The target was a bacterial pentapeptide repeat-containing protein.

Target sequence: MAEITRRELVLALIQIHEDLKPRLSGVDLSGLDLSYLNLSGADLGAANLEGANLKGINLTNAFLGGANLQNADLTDAYLRNAIFQGVDLRGADLTNASTNGATFRKCQIEGATVPAGFVQLA

Starting binder sequence: MFKKLIKRIKKVFGIDPDEYKEYESEDMTLEEAKEAAKKILEIGLKKQGKEEDLEELLDIAKEAIEKEAQ

This is the structural model for those sequences.
């Protein structure tokens, strides 16, 4: 279960200094509706995003190493240059996600729906 | 001043912060800032097809604006 609410996260994002990136490493965000939010540049390393609604989310340049994205909805997400090292993507839906420049390495992808052109590095 | 806060609200909801600068007036009152946030959210949510979220997200933005005034 998520350790913060959608309201708390959105309020924090509005209040963060403009020069800082969101720091969400290790945070439990599971099951939250984060659709269409701008988390570009965020540190989501080891975050729990299991079952989260991430439709249309902007994760451009985000770090997601070690995150749990099982069964997350990433449809239409912006993942350009994002880093997905060691990420659990089992059951995730990445239909129409933009992955140009994104790094996918050692991810678990069983049951995932991957976008056209998806490539995982060893 | 609320100008930077409105710019940040644009960014959070996927609006280019260099657009819609008519809502970033200097010397906005508290109520003018809340109205500006409403206009910005209306624009962003319409593009996303999520107009039904306006009431919830505007309430959050108003809380941020009120805290900035304190």
């Amino acid at each position: 279960m998520a350790e913060i609410t959608r309201r708390e996260l959105v309020l924090a994002l509005i209040q963060i200094h403009e020069d800082l990136k969101p720091r969400l490493s290790g945070v439990d965000l599971s099951g939250l509706d984060l659709s269409y939010l701008n988390l570009s540049g965020a540190d989501l390393g080891a975050a729990n995003l299991e079952g989260a609604n991430l439709k249309g989310i902007n994760l451009t340049n985000a770090f997601l190493g070690g995150a749990n994205l099982q069964n997350a909805d990433l449809t239409d997400a912006y993942l350009r240059n994002a880093i997905f090292q060691g990420v659990d993507l089992r059951g995730a839906d990445l239909t129409n996600a933009s992955t140009n420049g994104a790094t996918f390495r050692k991810c678990q992808i069983e049951g995932a729906t991957v976008p056209a052109g998806f490539v995982q590095l060893a | 001043m609320f100008k930077k806060l409105i710019k940040r609200i644009k960014k959070v909801f996927g609006i280019d912060p260099d657009e819609y600068k008519e809502y970033e007036s200097e010397d906005m009152t508290l109520e003018e800032a809340k109205e500006a946030a409403k206009k910005i959210l209306e624009i962003g949510l319409k593009k996303q097809g999520k107009e039904e979220d306006l009431e919830e997200l505007l309430d959050i933005a108003k809380e941020a604006i009120e805290k900035e005034a304190q």

All structures and binding changes were computed, not measured, and reflect how a prediction model judged each variant's interface.

In the first trial, p.Lys50Arg appeared to have no effect on predicted binding. The binder's Lys50, in a loop, had formed a salt bridge with target Asp33, hydrogen-bonded to Ser35 and rested against Tyr36, close to the like-charged Arg6. Arginine stayed near Tyr36 and Arg6 but lost both polar bonds, and binder Gln48 left Tyr36. These contacts seemed dispensable, and the starting design remained the running best.

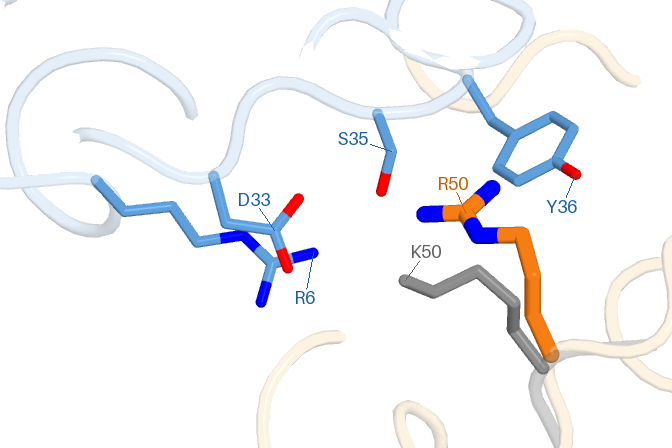
The p.Lys50Arg site with target Arg6, Asp33, Ser35 and Tyr36, showing the old side chain in gray, the new in orange and the target's residues in blue. The close-ups each come from a single predicted structure, whose polar contacts are dashed; the text counts only contacts that most of the models share.

With p.Ile60Glu, predicted binding suffered severely. Ile60, in the binder's third helix, had lain against target Arg7, Val10 and Leu11, whereas the variant could not be placed reliably on the target. Burying a carboxylate on this largely nonpolar patch was probably too costly.

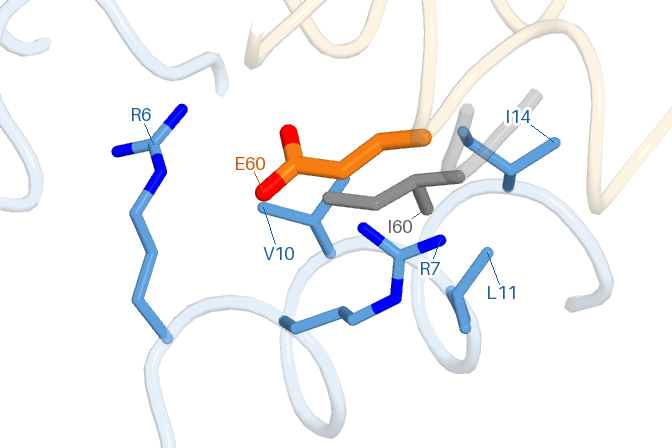
The p.Ile60Glu site with target Arg6, Arg7, Val10, Leu11 and Ile14.

Against the running best, the p.Arg8Val variant was predicted to bind far more weakly. From the binder's first helix, Arg8 had donated a hydrogen bond to the backbone of target Ile14. Valine's short side chain has no donor, which may explain why no dependable binding mode emerged.

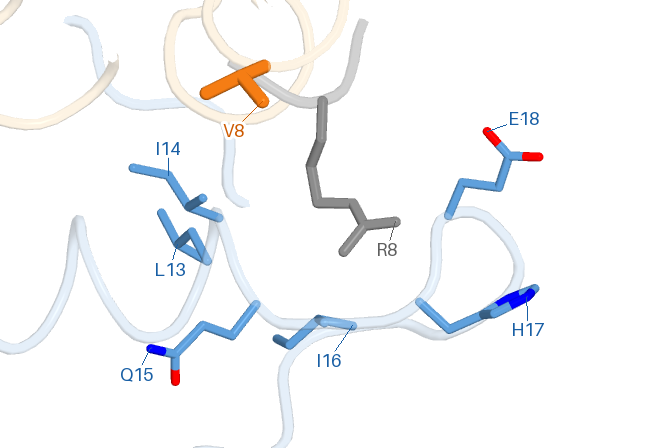
The p.Arg8Val site with target Leu13 through Glu18.

There was reason to expect that p.Lys11Asn made binding stronger. Lys11, in the binder's first helix, had bonded to target Asn38 through its backbone, whereas asparagine did so through its side chain. A short amide plausibly suited this partner better than a long, flexible amine. The variant became the running best.

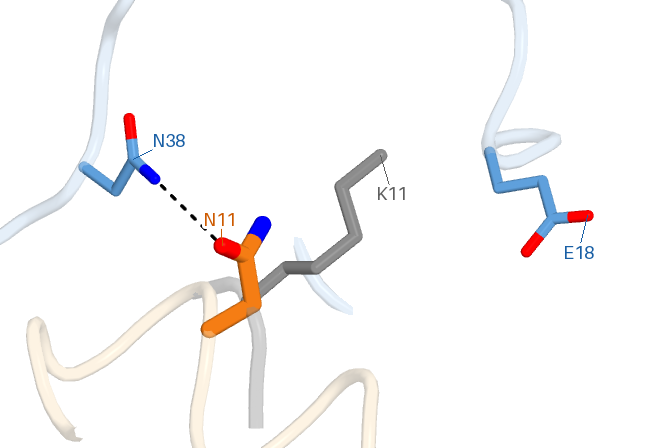
The p.Lys11Asn site with target Glu18 and Asn38.

Modelled binding after p.Arg8Leu was greatly reduced. In the running best, binder Arg8 hydrogen-bonded to the backbone of target Leu13, Ile14 and Ile16 and leaned on both isoleucines. Leucine gave no credible complex, suggesting that nonpolar bulk could not replace a guanidinium group reaching backbone carbonyls.

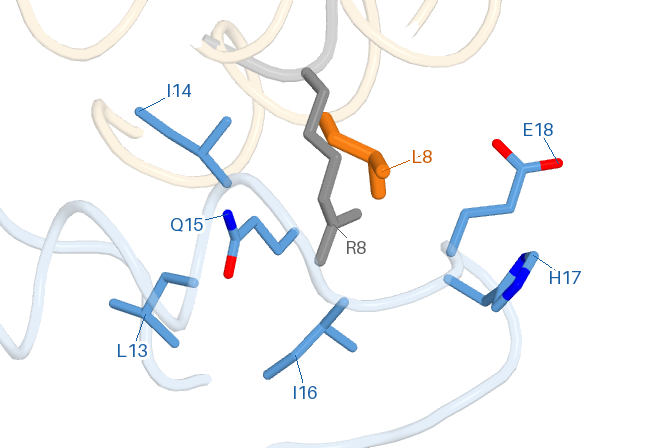
The p.Arg8Leu site with target Leu13 through Glu18.

The mutation p.Asp59Phe appeared to impair predicted binding severely. Asp59, in the binder's third helix, had formed a salt bridge with target Arg7, and the variant had no trustworthy placement. Losing the charge pair, exposing an aromatic ring, or both could have been responsible.

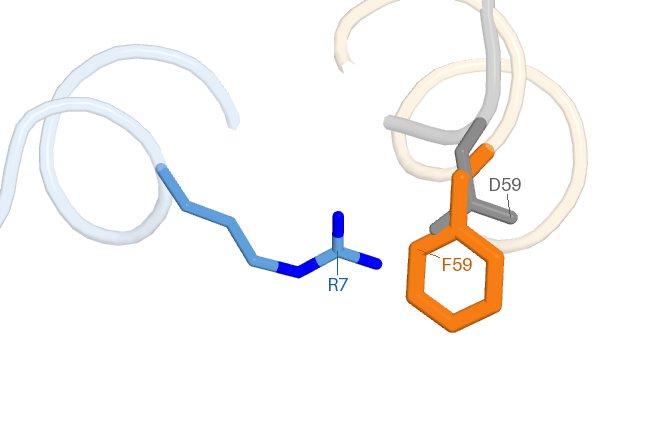
The p.Asp59Phe site with target Arg7, the variant laid onto the earlier design's pose.

As for p.Gln48Arg, computed binding suffered heavily. Both side chains at this position in the binder's second helix lay against target Tyr36, and binder Asn11 even gained a backbone hydrogen bond to target Asn38. The contacts did not explain the decline.

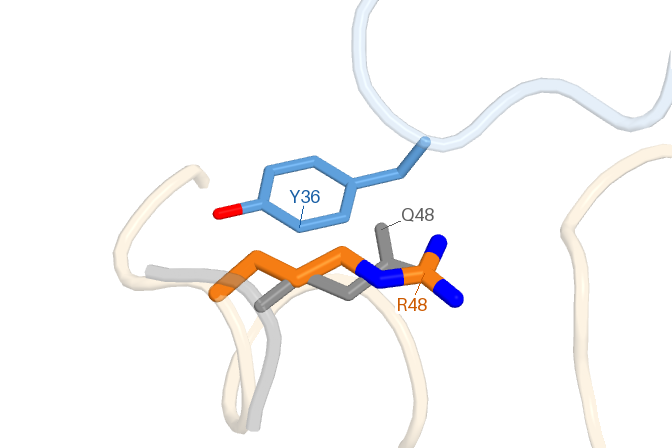
The p.Gln48Arg site with target Tyr36.

The p.Glu63Tyr variant and the running best were predicted to bind about equally. Glu63, in the binder's third helix, had paired with target Arg7 and touched Leu11, while tyrosine kept only the Leu11 contact. Either the salt bridge mattered little or the ring compensated for it. Glutamate was retained.

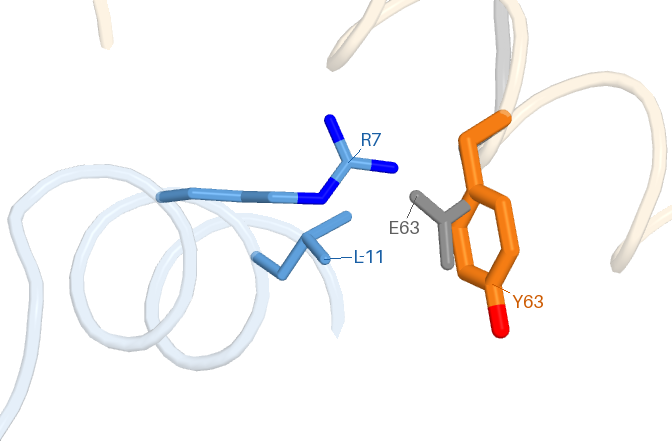
The p.Glu63Tyr site with target Arg7 and Leu11.

There was reason to expect that p.Ile60Lys made binding much weaker. Isoleucine's fit against target Arg7, Val10 and Leu11 gave way to an uncertain arrangement of the chains. Both charges had now fared badly here, consistent with a need for a nonpolar side chain.

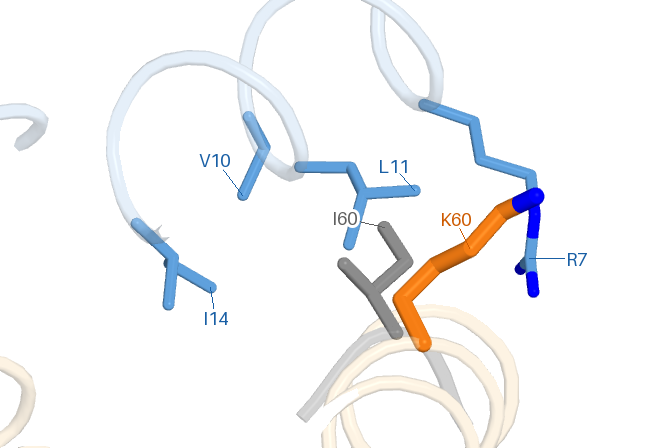
The p.Ile60Lys site with target Arg7, Val10, Leu11 and Ile14, the variant laid onto the earlier design's pose.

Predicted binding after p.Phe13Leu + p.Gln48Ile + p.Ala64Asn fell sharply. The binder's Phe13 (first helix), Gln48 and Ala64 (third helix) had touched target Val10, Tyr36 and Ile14, respectively. No reliable complex remained. A larger, polar residue beside Ile14 may have been unfavorable, but the mutations could not be judged separately.

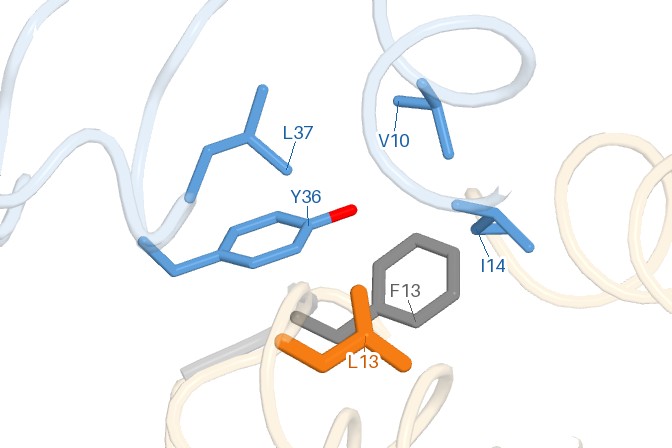
The p.Phe13Leu site with target Val10, Ile14, Tyr36 and Leu37.

The mutation p.Asn11Ala appeared to weaken modelled binding greatly. Alanine could reach target Asn38 only by a backbone hydrogen bond, and binder Arg8 lost its bond to the backbone of target Ile14. This supported a role for the amide, although lysine had also lacked a side-chain bond at a smaller apparent cost.

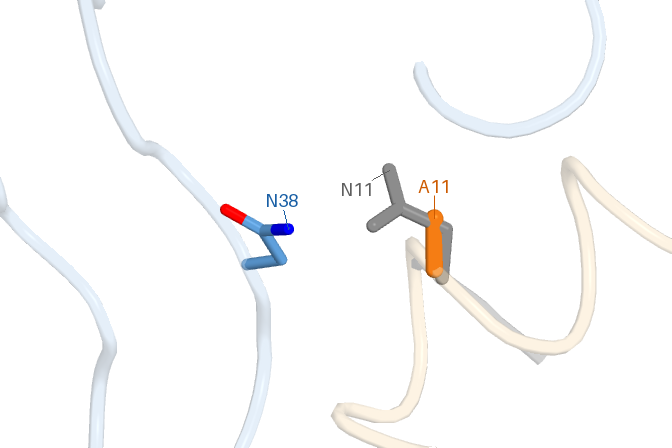
The p.Asn11Ala site with target Asn38.

With p.Asn11Ser + p.Asp59Lys + p.Ile60Leu, predicted binding suffered badly, and the binder's position became uncertain. The mutations removed the amide that bonded to target Asn38, reversed the charge facing Arg7 and reshaped the side chain on Val10 and Leu11. Repulsion from Arg7 was one plausible cause, but none was isolated.

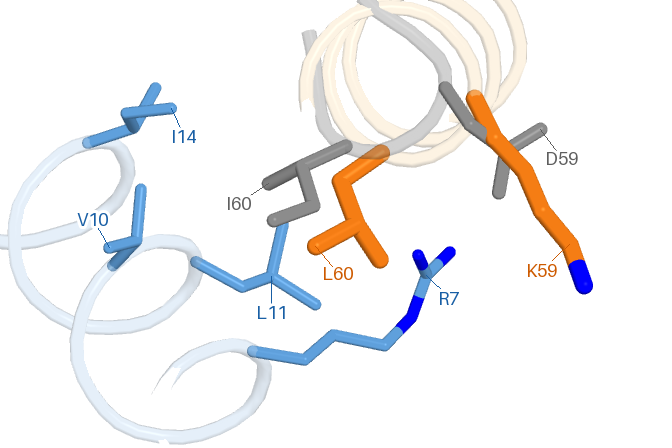
The p.Asp59Lys and p.Ile60Leu sites with target Arg7, Val10, Leu11 and Ile14, the variant laid onto the earlier design's pose.

Compared with the running best, the p.Leu57Phe variant was predicted to bind more tightly. Leu57, in the binder's third helix, had only grazed target Arg6, whereas phenylalanine settled against it. The broad ring probably offered arginine a better surface, perhaps with a cation–π contribution. This variant became the running best.

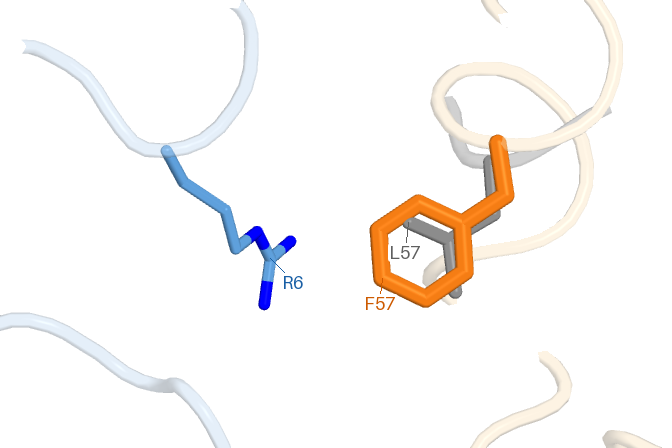
The p.Leu57Phe site with target Arg6.

There was reason to expect that p.Asn11Lys + p.Gln48Arg + p.Lys50Arg made binding far weaker. The binder's Lys11 touched target Asn38 and kept the backbone bond but lost the side-chain one. Its Arg48 made no lasting contact, and Arg50 held only target Tyr36, giving up Asp33 and Ser35. The earlier single mutations cast more suspicion on positions 11 and 48 than on 50.

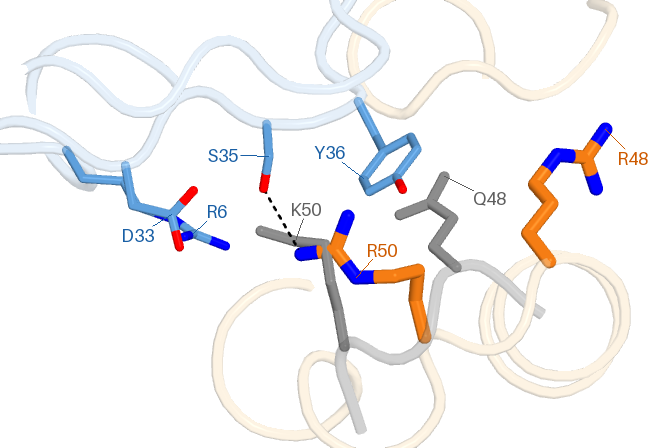
The p.Gln48Arg and p.Lys50Arg sites with target Arg6, Asp33, Ser35 and Tyr36.

Computed binding after p.Lys10Met + p.Phe13Leu + p.Gln48Arg was improved. Binder position 10, in the first helix, had no stable target contact before or after. Phe13 had touched target Val10, Ile14 and Leu37, while leucine kept only Val10, and Arg48 lay on target Tyr36 as glutamine had. Binder Lys4 lost a salt bridge to target Glu18, and Lys50 lost its Ser35 bond but moved clear of the like-charged Arg6.

These contacts did not readily explain the gain, and no mutation could be credited alone. Since p.Gln48Arg had been harmful by itself, its effect seemed to depend on the surrounding sequence. All three were carried into the new running best.

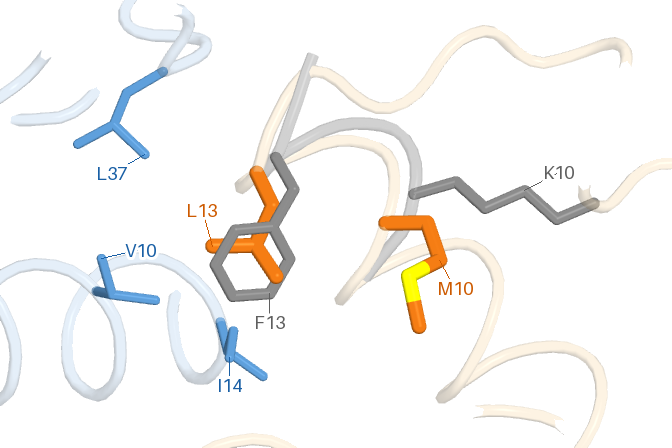
The p.Lys10Met and p.Phe13Leu sites with target Val10, Ile14 and Leu37.

The mutation p.Lys50Gln appeared to leave predicted binding unchanged. Glutamine exchanged the salt bridge to target Asp33 for a hydrogen bond to Ser35 and stayed against Tyr36. A positive charge thus seemed unnecessary in this loop, though the running best kept its lysine.

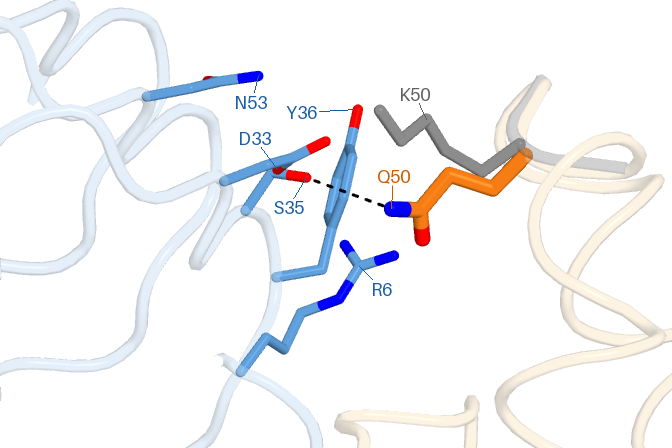
The p.Lys50Gln site with target Arg6, Asp33, Ser35, Tyr36 and Asn53.

In the case of p.Leu5Phe + p.Arg48Gln + p.Ile60Leu, modelled binding suffered greatly. Phe5, in the binder's first helix, lay on target Ile14, which leucine had only brushed, and positions 48 and 60 kept their partners. However, binder Arg8 lost its packing on Ile14 and Asp59 its salt bridge to target Arg7, while Lys4 and Lys50 regained their earlier contacts. The new shapes may have displaced these neighbors, although no single cause was established.

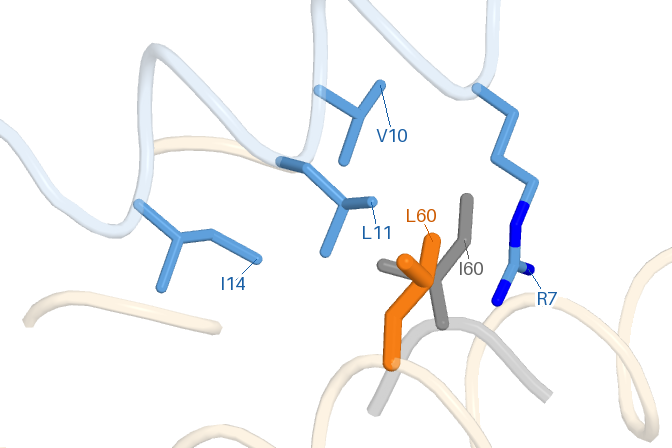
The p.Ile60Leu site with target Arg7, Val10, Leu11 and Ile14.

The p.Glu56Asp variant was predicted to bind about as well as the running best, and was not carried forward. Both acids formed a salt bridge from the binder's third helix to target Arg6, whose flexible side chain presumably accommodated either length.

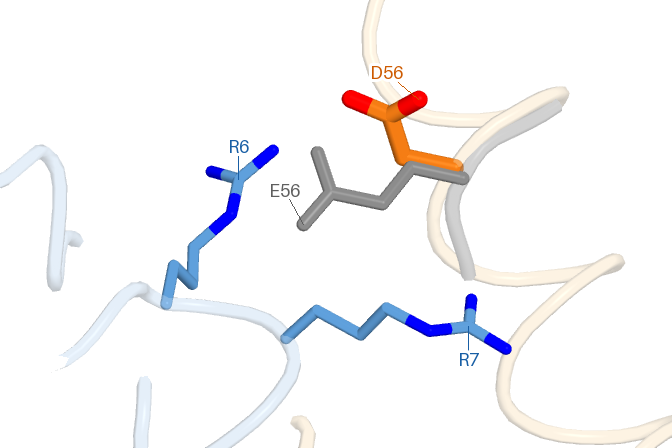
The p.Glu56Asp site with target Arg6 and Arg7.

There was reason to expect that p.Arg8Tyr + p.Arg48Thr + p.Phe57Tyr made binding much weaker. Binder Arg8 had bonded to the backbone of target Leu13 and Ile16 and lain against Ile14 and Glu18, while Arg48 had touched Tyr36 and Phe57 had touched Arg6. The variant yielded no convincing complex. Earlier results made the loss of Arg8 the likeliest cause, without clearing the other mutations.

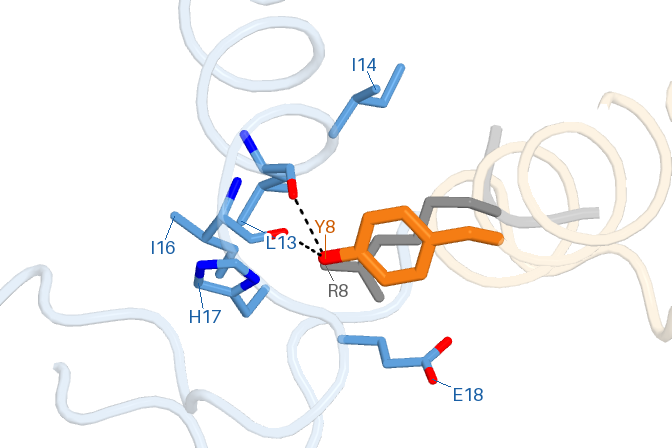
The p.Arg8Tyr site with target Leu13, Ile14, Ile16, His17 and Glu18.

The best design overall carried p.Lys10Met + p.Lys11Asn + p.Phe13Leu + p.Gln48Arg + p.Leu57Phe. Its interface was modelled with confidence, and it was predicted to bind far better than the starting design.

Final binder sequence: MFKKLIKRIMNVLGIDPDEYKEYESEDMTLEEAKEAAKKILEIGLKKRGKEEDLEEFLDIAKEAIEKEAQ

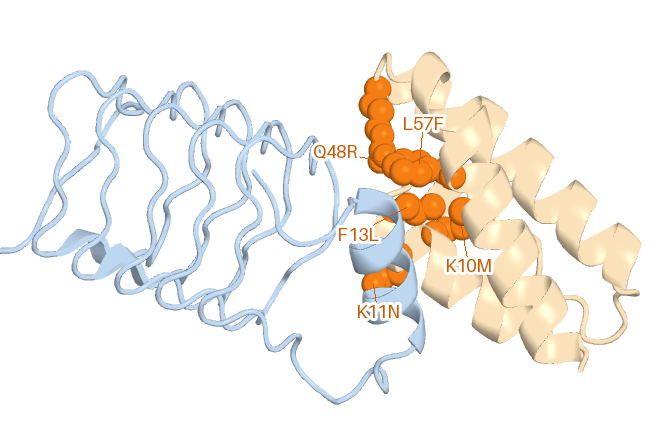
The final complex, with the target in pale blue, the binder in pale orange and side chains that differ from the start as orange spheres.

The predictions favored a binder that covered the target's nonpolar Val10, Leu11, Leu13 and Ile14 and added specific polar bonds around them. Isoleucine at binder position 60 served this patch, together with Ile9, Val12 and Leu13, of which the first two were never varied. Position 8 favored arginine, able to bond to the backbone around target Ile14, and position 11 favored asparagine facing target Asn38. The target's Arg6 and Arg7 were best met by phenylalanine at 57 amid acidic side chains, particularly Asp59.

Binder positions 50, 56 and 63 tolerated the replacements tried singly, whereas arginine at 48, against target Tyr36, was favored only alongside other changes. The predictions argued against either charge at 60, nonpolar replacements for Arg8, and removal of the amide at 11 or the acid at 59. They also urged caution with leucine at 60, which appeared only in poorly performing combinations.